# Tuning a helical minibinder against a bacterial ferredoxin

The starting design is an 85-residue minibinder that lays its first and second helices against a bacterial ferredoxin, mostly over the target's loops.

Target sequence: MADKSAKSAKNVAGKYYVDTNCISCGQCVDIAGDFFATDKDGGMYVKAQPNSEEGMALCEQALSNCPVEAIGNDV

Starting design: SPSGMITKREFRDLAKKVTPILIDLMDKHGVSLKVRLKYLRFLDTIKNAMRNANGDSDNALISRDDLEEFMRVARELADVILANQ

Folding the sequences together gives this model.
């Protein structure tokens, strides 16, 4: 389960976040590239929050496929 | 830790070090379909190790079999990347 007390600093505020446990694998960007981005130092963060059912479904898919459970939706 | 087992925290730290190395190799040598499929398998070994750990805390232990599979697949991925022509 992701840790909302350790959110990456670049996350746009909203339902989804990436925490500091991210291993920078890129899968979230591959799945939901409209909403996740790679920081220049290698970490992942939420660049935009979804505002549609389709966008939320992609973010949920990114969350469920994160190998280290670094994406949360419990804000 | 005894018997060569490591915690979830230690395993995450290891995966955090290994993954960028493999990505850098893929950036330098190209990403064929074979490389991409092995990379997805590599990520699956991480997911399995985290899911199969003996608890949810950072101090939970990663099974020896899952750690060995992670290391084996990481090496195979590196080999496939370097052989990509």
């Amino acid at each position: 389960m992701a840790d909302k007390s350790a959110k990456s600093a670049k996350n746009v505020a909203g339902k989804y976040y990436v925490d500091t446990n991210c291993i920078s694998c890129g899968q979230c960007v591959d799945i939901a590239g409209d909403f996740f981005a790679t920081d220049k130092d290698g970490g992942m963060y939420v660049k935009a929050q979804p505002n549609s059912e389709e966008g939320m479904a992609l973010c949920e898919q990114a969350l469920s496929n994160c190998p280290v459970e670094a994406i949360g939706n419990d804000v | 830790s005894p018997s060569g087992m490591i915690t979830k925290r230690e395993f995450r730290d290891l995966a955090k070090k290994v993954t960028p190395i493999l990505i850098d190799l893929m950036d330098k040598h190209g990403v064929s379909l074979k490389v991409r499929l092995k990379y997805l398998r590599f990520l699956d070994t991480i997911k399995n190790a985290m899911r199969n750990a003996n608890g949810d805390s950072d101090n939970a232990l990663i099974s020896r079999d899952d750690l060995e599979e992670f290391m084996r697949v990481a090496r195979e991925l590196a080999d496939v990347i370097l052989a990509n022509q």

From helix 1, binder R12 hydrogen-bonds to target N21 and rests on V68. Binder A15 and K16 meet target I23, with K16 also bonding to the target's T20 backbone, while binder T19 and I23 lie against target C25. Both chains have an I23, so watch which is meant.

From helix 2, binder Y39 hydrogen-bonds to the target's C25 backbone. Binder L43 covers target C25 and Q27, binder I46 spans target I23 and P67, binder K47 lies along target N65 and P67, and binder M50 meets target V68.

All structures and outcomes here are computed, and none has been confirmed by experiment. Each candidate carries mutations in the binder and is compared with the parent sequence, the best design up to that point.

## P20D+I46L+K47Y

If P20D+I46L+K47Y were built, would it bind better than the parent sequence?

Prediction: Probably not; they would be even.

In helix 2, binder L46 keeps target P67 but loses target I23, and Y47 covers target N65 and P67 as lysine did. Binder D20, like the proline, only grazes the target. Binder R51 gains a salt bridge to target E69, perhaps offsetting contacts lost at binder A15 and K16.

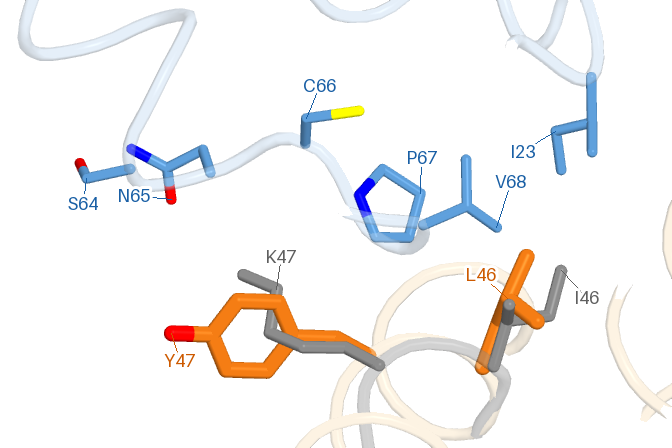
K47Y and I46L near target I23, N65 and P67, with old side chains gray, new ones orange and target residues blue. Throughout, dashed lines are the polar contacts of just the one model drawn; the discussion ignores those that don't recur across predictions.

## R36D

Does R36D tend to improve or spoil binding?

Prediction: It seems to do neither.

Binder R36, in helix 2, only brushes target D30, so reversing its charge probably sacrifices little. The aspartate makes no lasting contact, and binder K34 settles against target D30.

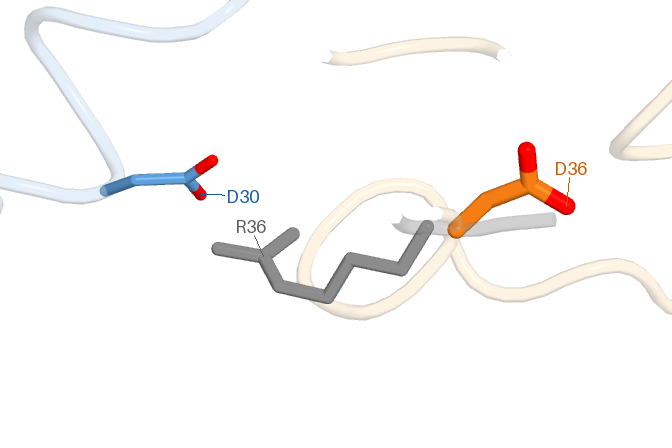
R36D with target D30.

## I23V+L40S+L43M

How does I23V+L40S+L43M change binding?

Prediction: It erodes binding.

The shorter binder V23 loses target C25, and S40 gives up a faint touch on target Q27, while M43 keeps the leucine's partners. Binder R12 also loses its hydrogen bond to target N21. Thinner packing may contribute, but no single mutation can be blamed.

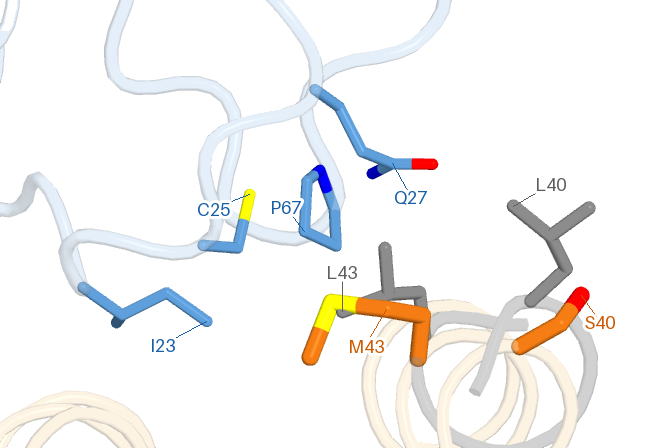
L43M and L40S near target C25 and Q27.

## I23L

Does I23L make this a weaker binder?

Prediction: Not weaker, just equivalent.

Binder L23 leaves target C25 and merely skims S24. This suggests that the isoleucine's packing contributes little on its own.

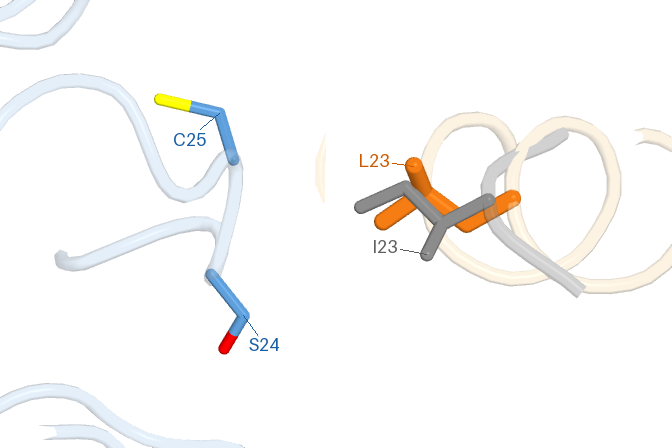
I23L beside target S24 and C25.

## R12T

Would an R12T candidate outdo the parent sequence?

Prediction: Probably not; the two come out level.

Binder T12 still rests on target N21, without the arginine's hydrogen bond or its reach to target V68. Those contacts appear dispensable in this parent sequence.

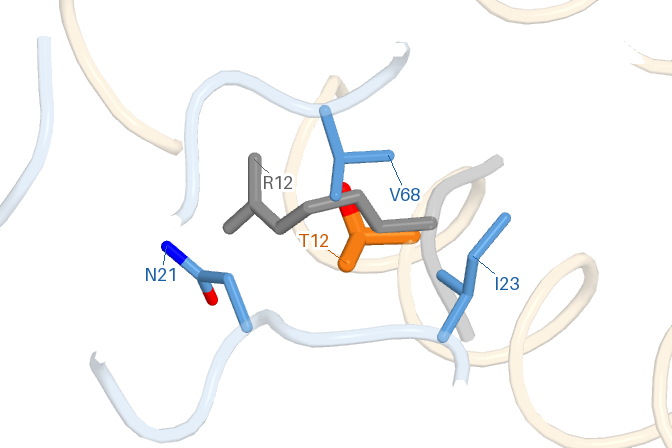
R12T near target N21, I23 and V68.

## K47S

Is K47S likely to help binding or hurt it?

Prediction: Apparently neither.

Binder S47 loses target N65 but stays against P67. Since tyrosine also appears in an even candidate, this position seems to accept very different sizes.

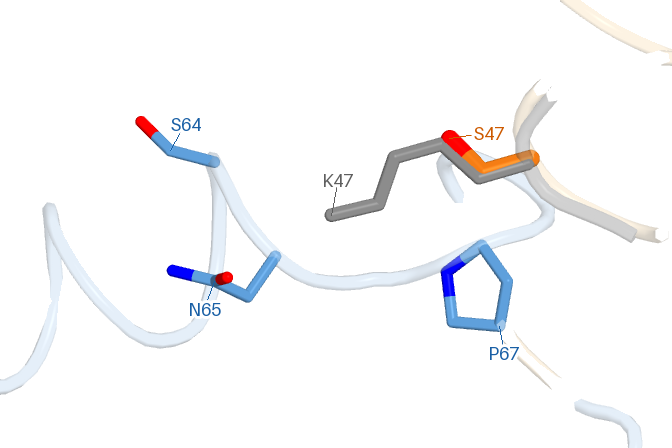
K47S near target S64, N65 and P67.

## I23R

What does I23R do to binding?

Prediction: It boosts binding, and this candidate becomes the parent sequence.

Where isoleucine only leaned on target C25, binder R23 hydrogen-bonds to that residue's backbone, lies over target G26 and forms a salt bridge with target D30. Its length and charged tip plausibly reach polar partners that a short hydrocarbon cannot. Binder T19 also picks up target I23, while binder R12 and M50 release target V68.

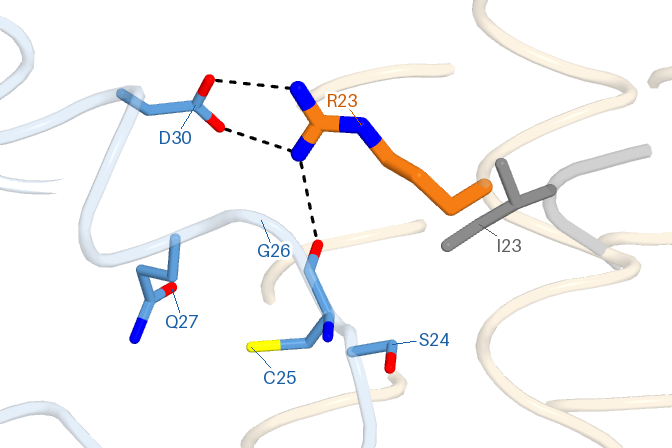
I23R with target C25, G26 and D30.

## R12Q

Is binding any weaker with R12Q?

Prediction: Yes, it is weaker.

Binder Q12 only grazes target N21, on which both arginine and threonine rested, although binder R9 now bonds to it. Farther away, binder R23 loses target G26 and the D30 salt bridge. Given that threonine was tolerated in the earlier parent sequence, the cost may come from this wider shift.

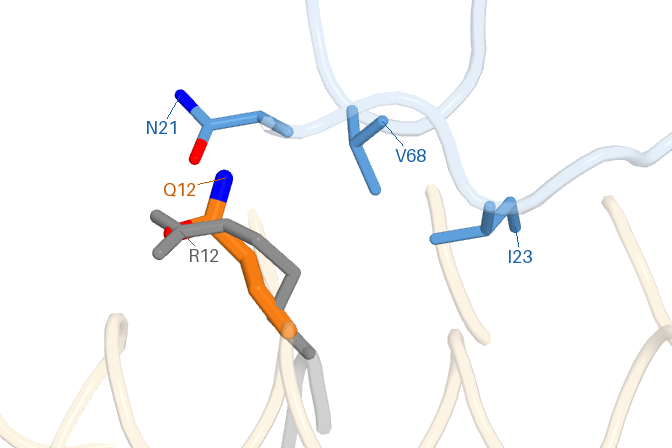
R12Q near target N21, I23 and V68.

## R23K+L40M+I46A

Would R23K+L40M+I46A beat the parent sequence at binding?

Prediction: Probably not; it would fall short.

Binder K23 keeps the positive charge but neither the backbone bond nor the salt bridge. Binder A46 loses target I23 and scarcely reaches P67, and M40 has no steady partner. The polar loss, the reduced packing or both could be responsible.

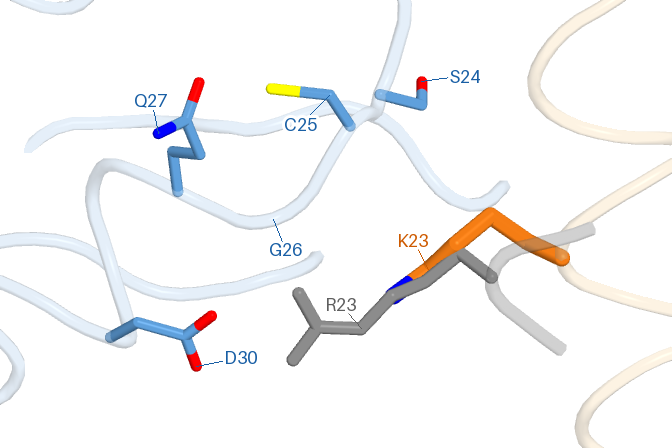
R23K near target S24, C25 and D30.

## P20L

Does P20L strengthen binding or weaken it?

Prediction: It seems to make no difference.

In helix 1, binder L20 settles on target S24, which proline only brushed, and binder R23 gains a bond to the S24 backbone. Binder A15 and T19 lose target I23 and binder K16 loses its backbone bond, so gains and losses may cancel.

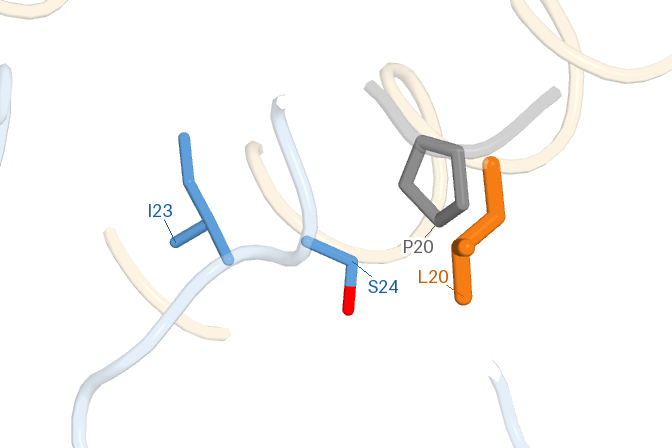
P20L beside target I23 and S24.

## P20A

How does P20A affect binding?

Prediction: It leaves binding as is.

Binder A20 has no steady target contact, yet the surrounding contacts shift just as they do with leucine. The rearrangement therefore probably comes from removing proline, which distorts helices, and the leucine's packing seems to add little.

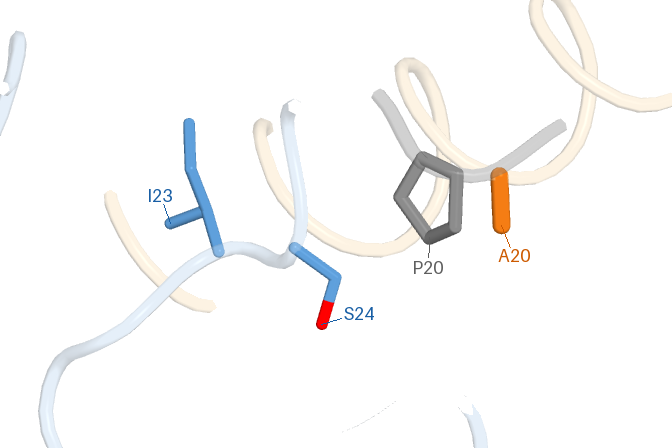
P20A beside target I23 and S24.

## A15L+R23I+Y39H

Does A15L+R23I+Y39H give a weaker binder?

Prediction: Yes, a weaker one.

Binder L15 meets target I23 as alanine did. Restoring isoleucine at binder position 23 removes the arginine's polar contacts, and the shorter H39 loses the tyrosine's bond to the target's C25 backbone. Undoing I23R could explain the drop, so the cost of Y39H remains unknown.

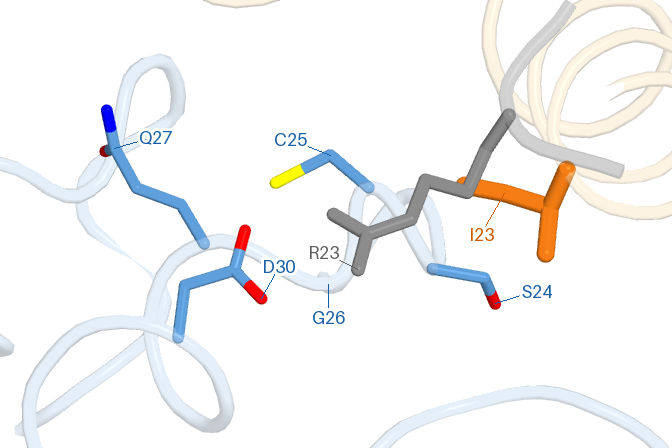
R23I near target S24, C25 and D30.

## R23M+S32N+L82K

Would R23M+S32N+L82K outperform the parent sequence?

Prediction: Probably not; it would trail.

Binder M23 is long enough to rest on target C25 but cannot replace the arginine's hydrogen bond or salt bridge. Binder positions 32, in a loop, and 82, in helix 3, have no steady target contact before or after. R23M is the likeliest cause, though it is not isolated.

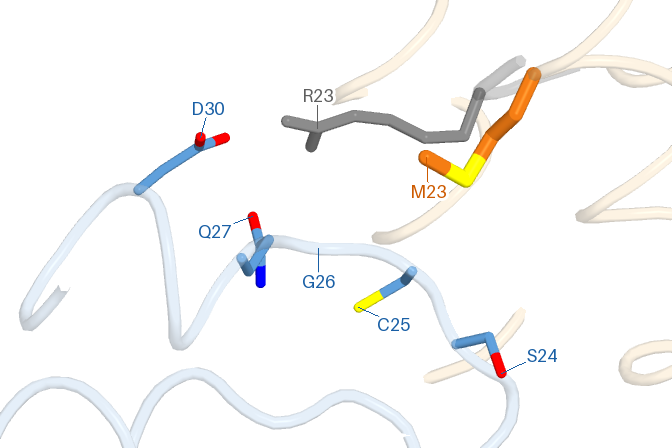
R23M near target C25, G26 and D30.

## R12V+Y39W+I46L

Does R12V+Y39W+I46L tend to improve or spoil binding?

Prediction: It spoils binding by a wide margin.

Binder V12 still touches target N21. Binder W39 lies against target C25 but, lacking tyrosine's hydroxyl, drops the backbone bond. Binder L46 again loses target I23, and binder R23 loses target G26 and D30. I46L appeared earlier in an even candidate, which casts some suspicion on the other mutations or on their combination.

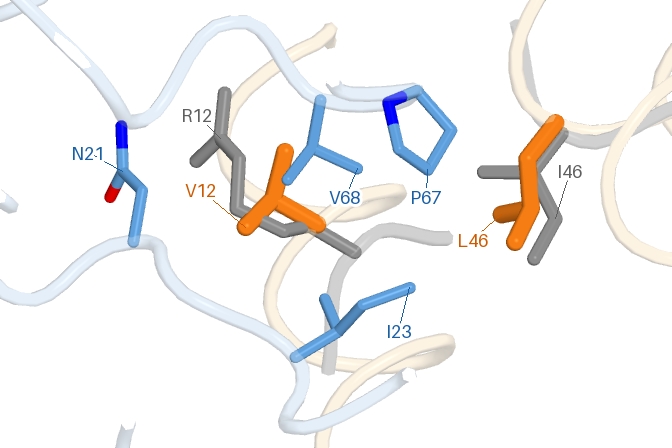
R12V and I46L near target N21, I23 and P67.

## R23A

What effect does R23A have on binding?

Prediction: It weakens binding.

Binder A23 reaches none of target C25, G26 or D30, and binder T19 slips off target I23. As a lone mutation, this is good evidence that the arginine matters in this parent sequence.

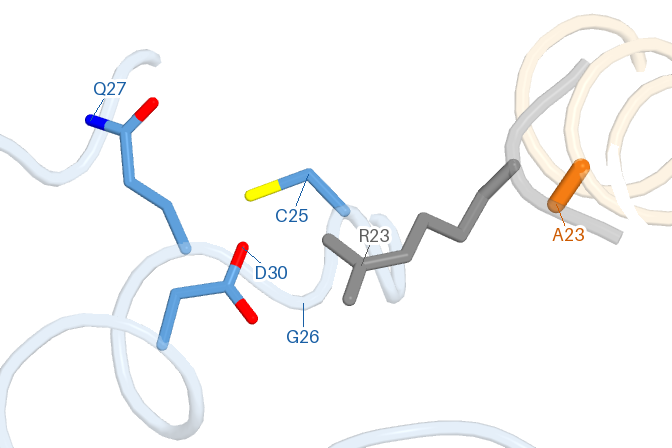
R23A near target C25, G26 and D30.

## T19V+P20A+K38S

Does T19V+P20A+K38S make the binder weaker?

Prediction: Not weaker; stronger, in fact, and all three mutations pass into the parent sequence.

Binder V19 trades threonine's hydroxyl for a methyl group, keeping target C25 and losing target I23. Binder A20 and S38, in helix 2, make no steady contact. Binder R23 moves its backbone bond from target C25 to S24, and binder R12 regains target V68.

P20A alone was neutral, so T19V, K38S or the combination presumably supplies the gain. A nonpolar valine may suit the cysteine better, but the contacts do not settle this.

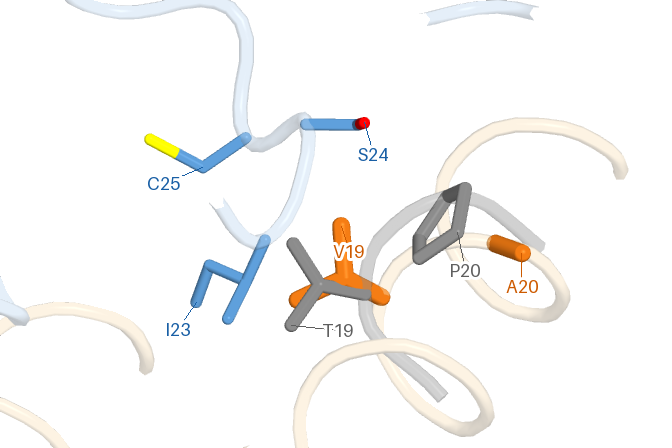
T19V and P20A beside target I23, S24 and C25.

## R23A with V19, A20 and S38 in place

Would R23A beat this parent sequence at binding?

Prediction: Probably not; they would be about even.

Binder A23 gives up the bond to the target's S24 backbone and the contact with C25, and binder V19 also leaves C25. The contacts do not explain why this costs so little. One clue is that R23 has no steady salt bridge to target D30 in this parent sequence, so there may be less to lose.

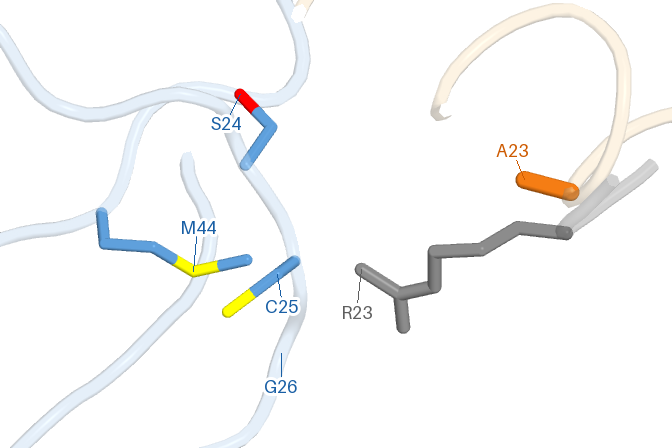
R23A near target S24, C25 and G26.

## What this target wants

The best design is the start with T19V+P20A+I23R+K38S. It is predicted to bind far better than the starting design, with a confidently modelled interface.

Final design: SPSGMITKREFRDLAKKVVAILRDLMDKHGVSLKVRLSYLRFLDTIKNAMRNANGDSDNALISRDDLEEFMRVARELADVILANQ

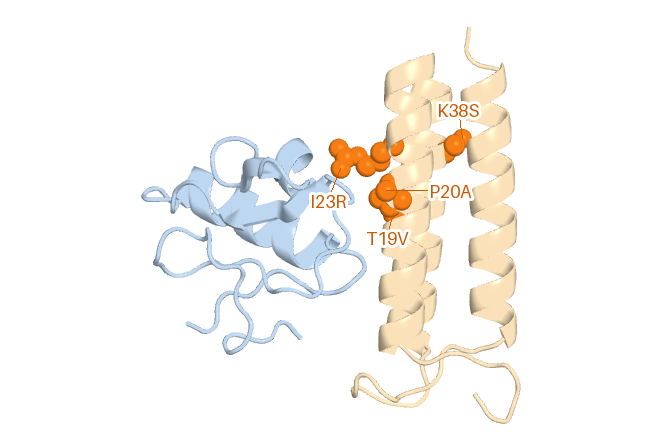
The final complex, with the target pale blue, the binder pale orange and side chains that differ from the start as orange spheres.

The predictions favor nonpolar cover for the target's loops. Binder V19 and L43 lie on target C25, binder I46 bridges target I23 and P67, and binder M50 covers target V68. Long polar side chains complete the interface: binder R12 bonds to target N21, binder K16 rests on target I23, and binder K47 bonds to the target's S64 backbone.

They also favor hydrogen-bond donors facing the target's S24 and C25 backbone, here binder R23 and Y39, and a positive charge near target D30, finally supplied by binder R36. Arginine is the preferred residue at binder position 23, although its advantage over alanine fades once V19, A20 and S38 are present.

Binder positions 20 and 47 look permissive, as does 36 in the starting design. The predictions argue against glutamine at binder position 12. They also suggest caution in replacing Y39 or shrinking I46, though those mutations appear only alongside others.